Nanobody mutations against a Bacillaceae FeS cluster biogenesis domain

A tyrosine on one of the target's strands lies among residues from the nanobody's CDR1, CDR3 and framework. Nearby are a helical tryptophan, two phenylalanines and a group of acidic side chains. The target is an FeS cluster biogenesis domain-containing protein from Bacillaceae, possibly one domain of it, and the binder is a 120-residue VHH. All structures and binding outcomes here were predicted by computation, and none was measured.

Target sequence: MKLEISQEAAQWYKEELELQANQSLRLFVRYGGVGGLQPGFSLAVKPEQPKEPLTQTSKEEITFYIEEEDSWYFDGHDLTVKYDASLDEPSFDYNETA

Starting nanobody: QVQLQESGGGLVQAGGSLRLSCAASGSGYRVYLTGWYRQAPGKEREFVAGITSRDDIDYADSVKGRFTISRDNDTVYLQMNSLKPEDTAVYYCAAVFISISDSLEYSHYWGQGTQVTVSS

Backbone model:
């Protein structure tokens, strides 16, 4: 599983959450929400230090990561986090792993 | 192998309170996510509240400020205050269980439901 994030999305999170350089932002699975990969679930984000990261990437001096315990949700997919300029918010694109 | 048991439903007057419980058990698995959904007659099942293994909590907008989800070990509670007739529904506990030995092996389970009826 691979995690990618655009510079625009990373900058949005850094500003919106007032993140400092070298902070980590976890993407995690929750019940509820809309637009998730699996029905009834969605992704949320929070500042939190990694414990056992499955995958991570750094952009804008922030580490974005997914924990191993969330791996069941992404089975067979990679995640690209992009910025949706029309909604002025990040969006999540799930792509099948080749 | 894994089980969910809801309890705590009943009949209550508008403005009253109820507390629902969801007890989870399963050898070889741990509870990763727990949540409450509800379904009124003729309506789609809807999300009410959820809690992660790290105590991240989310509520549906319709219940914010009135309902509180909490966890004590493998039992999750939903405290429902200021109940309205519109809260009348069957309430379902749902949970994701993850294998202790393999984080890619998971099960998603629903309880059988508990009826909540709020009279005006």
């Amino acid at each position: 599983m691979k995690l990618e994030i655009s510079q625009e999305a990373a900058q949005w999170y850094k500003e919106e959450l007032e993140l400092q350089a070298n902070q980590s932002l976890r993407l995690f699975v929750r019940y509820g929400g809309v637009g998730g990969l699996q029905p009834g679930f969605s992704l949320a984000v929070k500042p939190e230090q990694p414990k056992e990261p499955l995958t991570q990437t750094s952009k804008e001096e922030i580490t974005f990561y997914i924990e191993e315990e969330d791996s069941w949700y992404f089975d067979g997919h990679d995640l690209t986090v992009k910025y949706d300029a029309s909604l002025d918010e990040p969006s999540f694109d799930y792509n099948e792993t080749a | 192998q894994v089980q969910l048991q809801e309890s705590g439903g009943g009949l209550v007057q508008a403005g009253g309170s109820l507390r629902l419980s969801c007890a989870a058990s399963g050898s070889g698995y741990r509870v990763y996510l727990t949540g409450w959904y509800r379904q009124a007659p003729g309506k789609e099942r809807e999300f009410v509240a959820g809690i992660t293994s790290r105590d991240d909590i989310d509520y549906a907008d319709s219940v914010k400020g009135r309902f509180t989800i909490s966890r004590d070990n493998d039992t999750v509670y939903l405290q429902m205050n200021s109940l309205k007739p519109e809260d009348t529904a069957v309430y379902y506990c749902a949970a994701v269980f993850i294998s202790i030995s393999d984080s890619l092996e998971y099960s998603h389970y629903w309880g059988q439901g508990t009826q909540v009826t709020v009279s005006s």

Residues are numbered sequentially along each chain, not by an antibody scheme. The tyrosine is target Y31 and the tryptophan is target W72. All mutations were in the binder, and each mutant was compared with the template, the best design up to that point, beginning with the starting nanobody.

Mutant 1. S53T, in CDR2, ranked worse than the template. The serine had only grazed target E69, and the threonine made no consistent target contact. Binder L33 also lost its packing on target W72, and binder T52 its packing on target F28. Threonine keeps the hydroxyl but branches next to the backbone, which may have shifted the loop without adding reach.

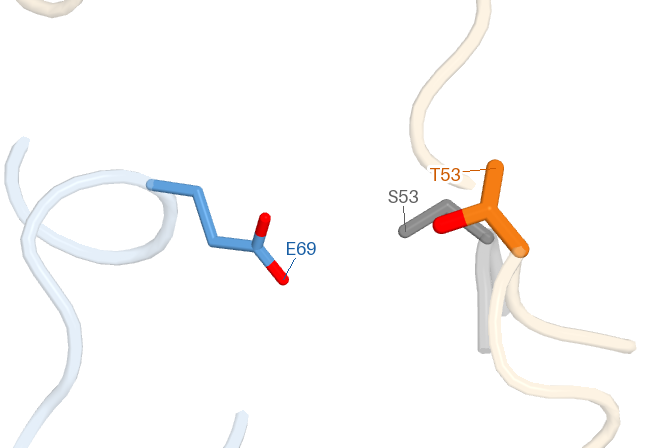
S53T near target E69, with the old side chain gray, the new one orange and target residues blue. Here and below, any dashes link polar atoms that lie close in one sampled model; the text counts only contacts that most of the models share.

Mutant 2. T52P, in CDR2, underperformed badly in silico. The threonine had rested on target F28, whereas the proline found no steady partner, and binder L33 and D58 both stopped packing against target R30. Proline restricts the backbone and lacks an amide hydrogen, so it probably distorted the start of the loop.

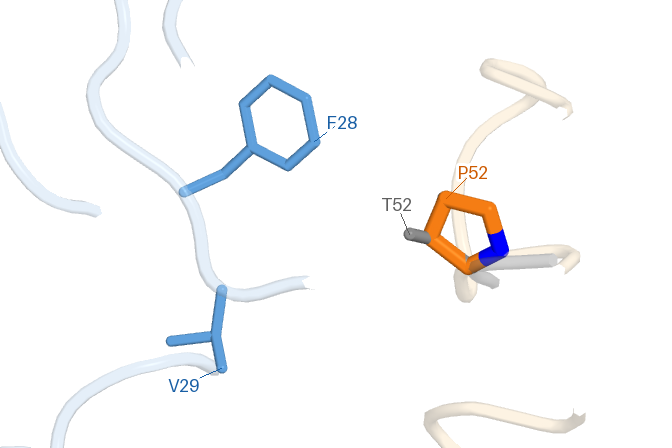
T52P with target F28 and V29.

Mutant 3. L33Q, in CDR1, was less likely to bind, by the model. The leucine had nestled among target R30, Y31, F41 and W72. Glutamine still touched the first two and hydrogen-bonded to the backbone of target V29 and Y31, but it gave up F41 and W72. Binder V96 gained contact with target Y31, while binder T52 and L104 lost their packing. The new hydrogen bonds apparently did not repay the loss of a nonpolar side chain among aromatic rings.

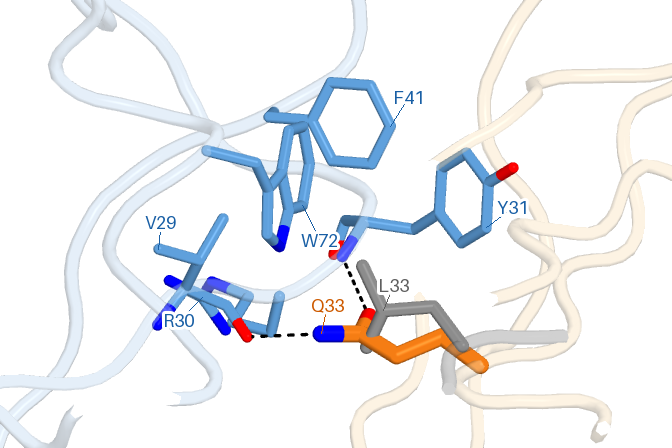
L33Q among target V29, R30, Y31, F41 and W72.

Mutant 4. L33F in CDR1, together with Y106V in CDR3, ranked far worse. The complex could not be placed reliably, so the new contacts were unknown. Both original residues had packed on target W72. One mutation added bulk beside that ring and the other removed an aromatic partner, and this mutant could not separate their effects.

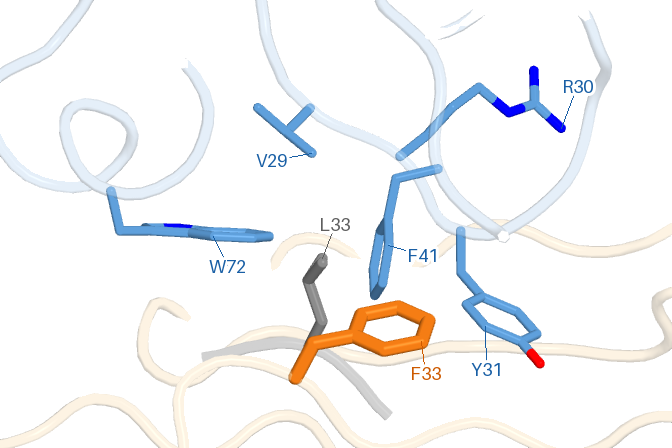
L33F, from the double mutant with Y106V, with target V29, R30, Y31, F41 and W72.

Mutant 5. D56R in CDR2 and V96I in CDR3 were together expected to reduce affinity sharply. No trustworthy binding geometry emerged. The aspartate had lain against target F28 and formed a salt bridge with target K46, which an arginine would tend to repel. The valine had touched target F41 and W72, where isoleucine would need more room. Either mutation could have been responsible.

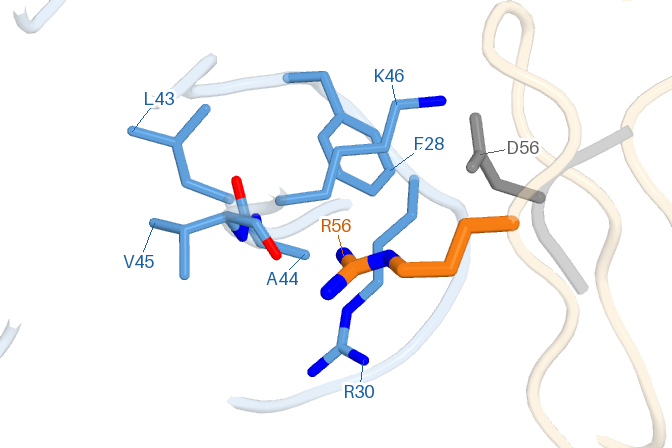
D56R laid onto the template's pose, with target F28, R30, L43, A44, V45 and K46.

Mutant 6. T52S in CDR2, with S103P in CDR3, ranked about level with the template, which was retained. The smaller serine lost contact with target F28, and the proline packed on target E68 in place of a hydrogen bond to it. Binder Y32 gained contacts with target V29 and D70, while binder L33, D58 and A94 each lost some packing. Gains and losses may have balanced. Since the F28 contact could be given up here, the backbone looked the likelier problem in T52P.

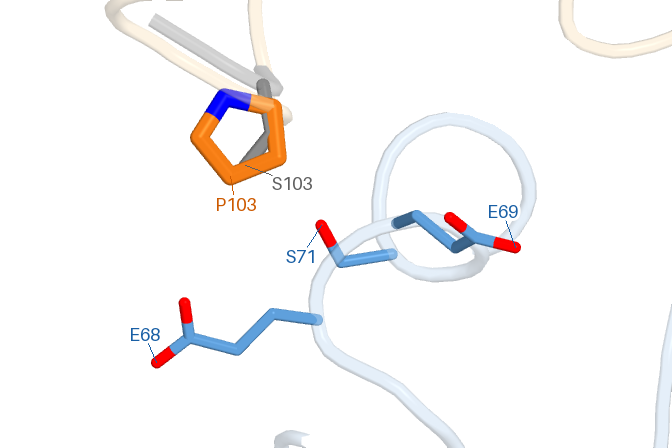
S103P, from the double mutant with T52S, with target E68, E69 and S71.

Mutant 7. L33F alone was far less likely to bind, by the model. The predicted placement was again uncertain, and this mutation was thus enough to account for mutant 4, leaving the effect of Y106V unknown. With L33Q, it suggested that the space between target Y31, F41 and W72 needed a nonpolar group of about leucine's size and could not take a rigid ring.

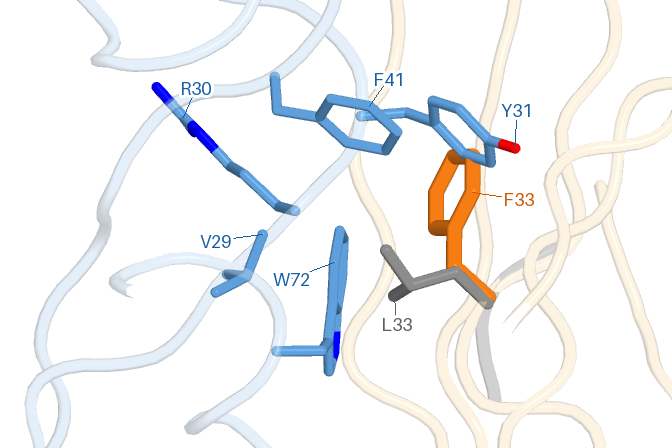
L33F laid onto the template's pose, with target V29, R30, Y31, F41 and W72.

Mutant 8. G35F, in CDR1, ranked far below the template. The glycine had made only glancing contact with target Y31, and the mutant gave no dependable complex. Glycine's lack of a side chain may have been what left room for the target's tyrosine.

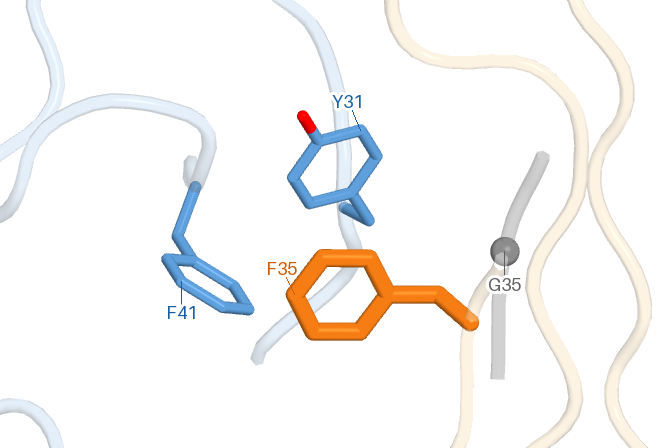
G35F with target Y31 and F41.

Mutant 9. I98W, in CDR3, underperformed in silico. The isoleucine had packed on target W72, but the tryptophan formed no lasting target contact, and binder L104 came away from target S71. Two indole rings can stack, but the larger side chain seemingly could not take up a suitable orientation here.

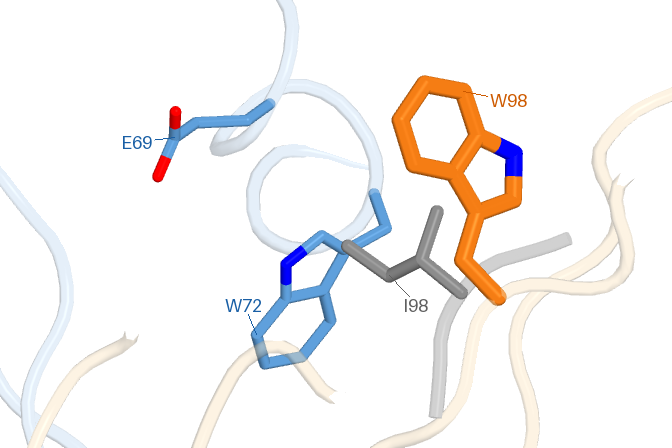
I98W with target E69 and W72.

Mutant 10. Pairing D56L in CDR2 with A94I in CDR3 was expected to reduce affinity greatly. The model did not settle on a pose. Leucine removed the charge that had paired with target K46, and isoleucine added bulk where a small alanine had touched target Y31. Both were plausible causes, and neither was tested alone.

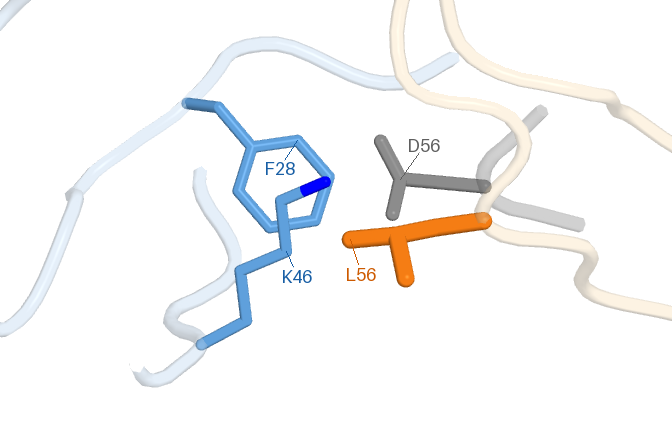
D56L laid onto the template's pose, with target F28 and K46.

Mutant 11. G35W ranked much worse. Unlike the glycine, the tryptophan packed on target Y31 and F41, and binder Y32 gained contacts with target V29 and D70. However, framework Y37 of the binder lost both its packing on target Y31 and its hydrogen bond to the backbone of target G40, and binder L33 left target W72. The indole appeared to make its own contacts by displacing more useful ones.

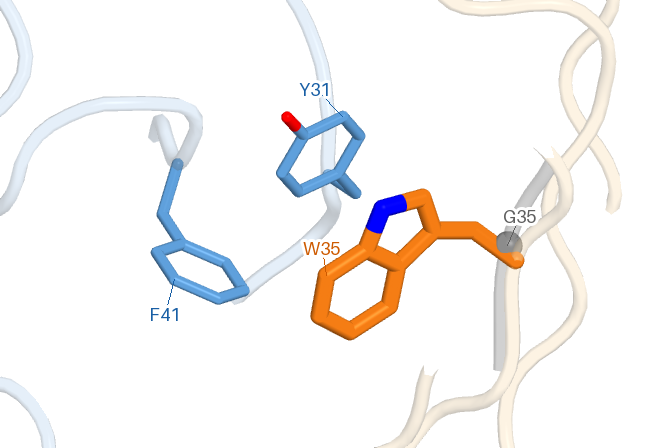
G35W with target Y31 and F41.

Mutant 12. G35L in CDR1, combined with L104Q in CDR3, fell far behind the template in silico. No reliable structure of the complex was obtained. The glutamine replaced a leucine that had leaned on target S71. Crowding at binder position 35 would fit the phenylalanine and tryptophan results, although L104Q could also have contributed.

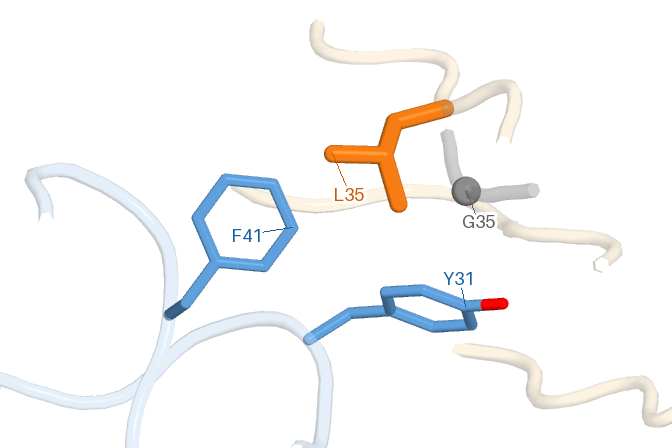
G35L, from the double mutant with L104Q, with target Y31 and F41.

Mutant 13. With Y106K, in CDR3, the model judged binding less likely. Lysine still packed on target W72, as the tyrosine had, but binder L33 lost its contact with that ring. A flexible, charged chain probably supported this nonpolar cluster less well than a flat aromatic one.

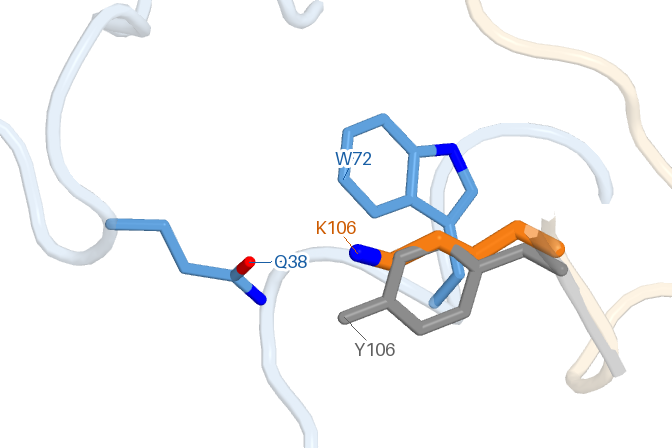
Y106K with target Q38 and W72.

Mutant 14. T34L, in CDR1, outperformed the template in silico and replaced it. Like the threonine, the leucine hardly touched target Y31. Elsewhere, binder V96 gained a backbone hydrogen bond with target Y31, and binder L104 moved from target S71 to E68. The benefit was probably indirect, perhaps through packing within the nanobody that adjusted CDR3.

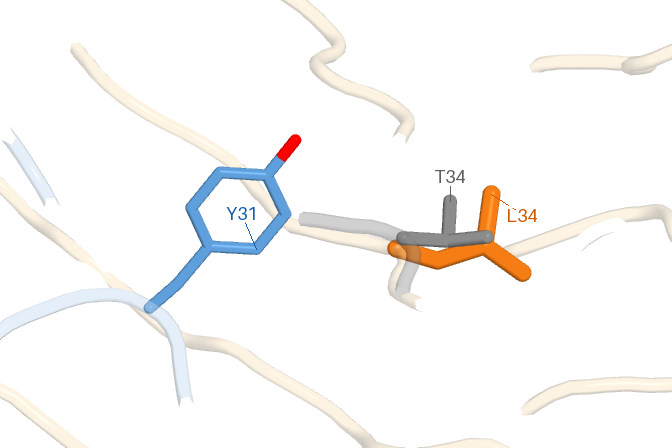
T34L with target Y31.

Mutant 15. S53N in CDR2 and E105S in CDR3, added to T34L, were expected to enhance affinity and were both carried forward. The asparagine hydrogen-bonded to target E69, which the serine had not steadily engaged. Its amide reaches farther than the hydroxyl of serine or threonine. Neither residue at position 105 had a steady target contact, though removing a negative charge may have suited the target's acidic helix. Binder Y106 gained a hydrogen bond to target Q38, binder L104 returned from target E68 to S71, and binder R54 lost packing on target E48. The credit could not be divided between the mutations.

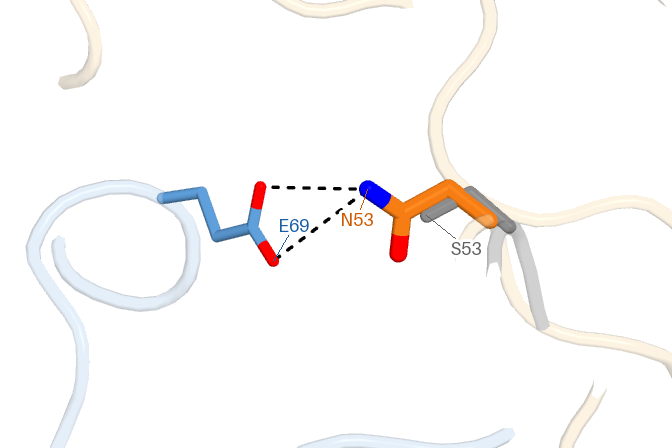
S53N, from the double mutant with E105S, with target E69.

Mutant 16. R30S and L33F, both in CDR1, ranked far worse than the updated template. The pose was too uncertain to interpret. Serine could not keep the salt bridge from binder R30 to target E69, but L33F had already been very costly alone, so little could be inferred about R30S.

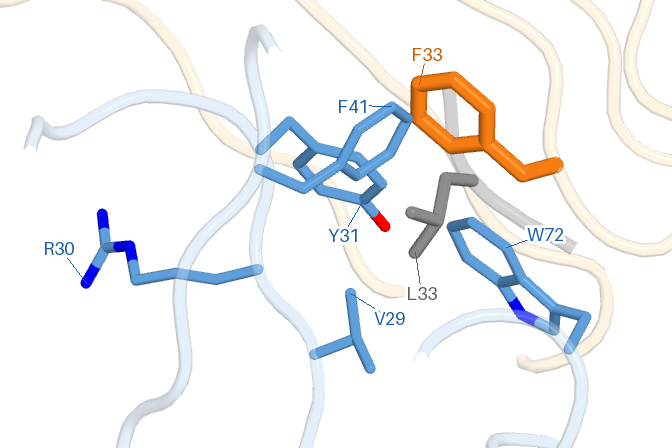
L33F, from the double mutant with R30S, with target V29, R30, Y31, F41 and W72.

Mutant 17. L104S, in CDR3, left predicted affinity essentially unchanged and was not kept. The leucine had packed on target S71, while the serine only brushed S71 and W72. This packing seemed to contribute little, which pointed further toward G35L as the main cause in mutant 12.

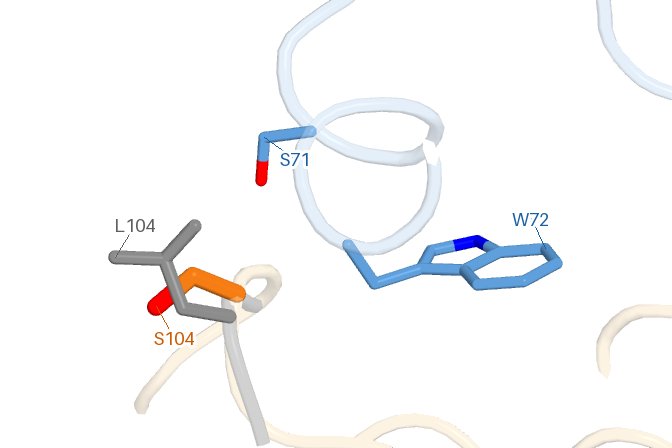
L104S with target S71 and W72.

Mutant 18. Y32H, in CDR1, ranked better and became the template. Histidine preserved the tyrosine's packing on target E69 and W72 and its hydrogen bond to target D70. The hydrogen bond to target R26 disappeared, as did the salt bridge from binder R30 to target E69. A smaller polar ring may suit this acidic patch, but the contacts alone did not explain the gain.

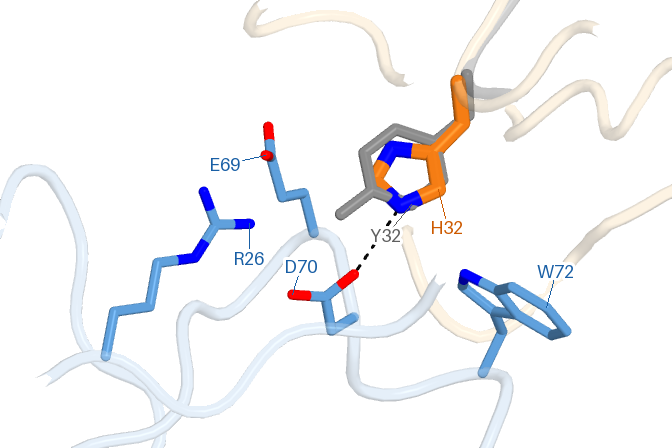
Y32H with target R26, E69, D70 and W72.

The best design overall carried Y32H, T34L, S53N and E105S. It ranked far better than the starting nanobody, and its interface was predicted with confidence.

Final nanobody: QVQLQESGGGLVQAGGSLRLSCAASGSGYRVHLLGWYRQAPGKEREFVAGITNRDDIDYADSVKGRFTISRDNDTVYLQMNSLKPEDTAVYYCAAVFISISDSLSYSHYWGQGTQVTVSS

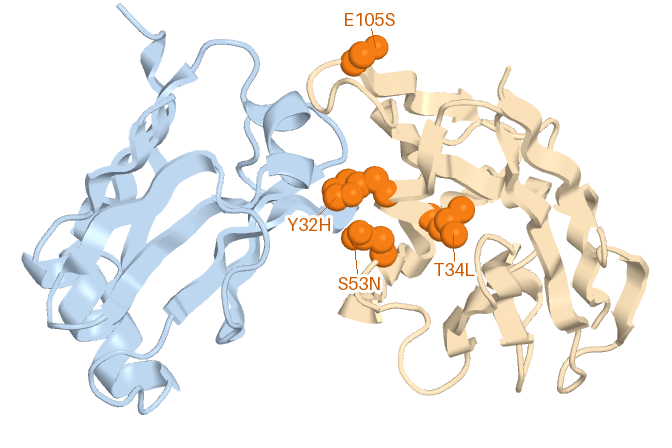
The final complex, with the target pale blue, the binder pale orange and the side chains that differ from the start as orange spheres.

The predictions favor a binder that fits closely around target Y31, F41 and W72. That means leucine at binder position 33, glycine at 35 to leave room, and nonpolar or aromatic partners at I98 and Y106. Binder Y37, F47, A94, V96 and H108 completed this core in the model, though none was mutated alone. Leucine at 34 appeared to help from behind the interface.

Around the core, the predictions favor polar groups matched to the target's charges: binder H32 at target D70, and binder N53 at target E69, a mutation tested only with E105S. The modelled salt bridges also persisted, from binder R54 to target E48, E67 and E69, from binder D56 to target K46, and from binder D58 to target R30. Binder position 104 tolerated a small polar residue. The predictions disfavor phenylalanine or glutamine at 33, bulk at 35, proline at 52, threonine at 53, tryptophan at 98 and lysine at 106.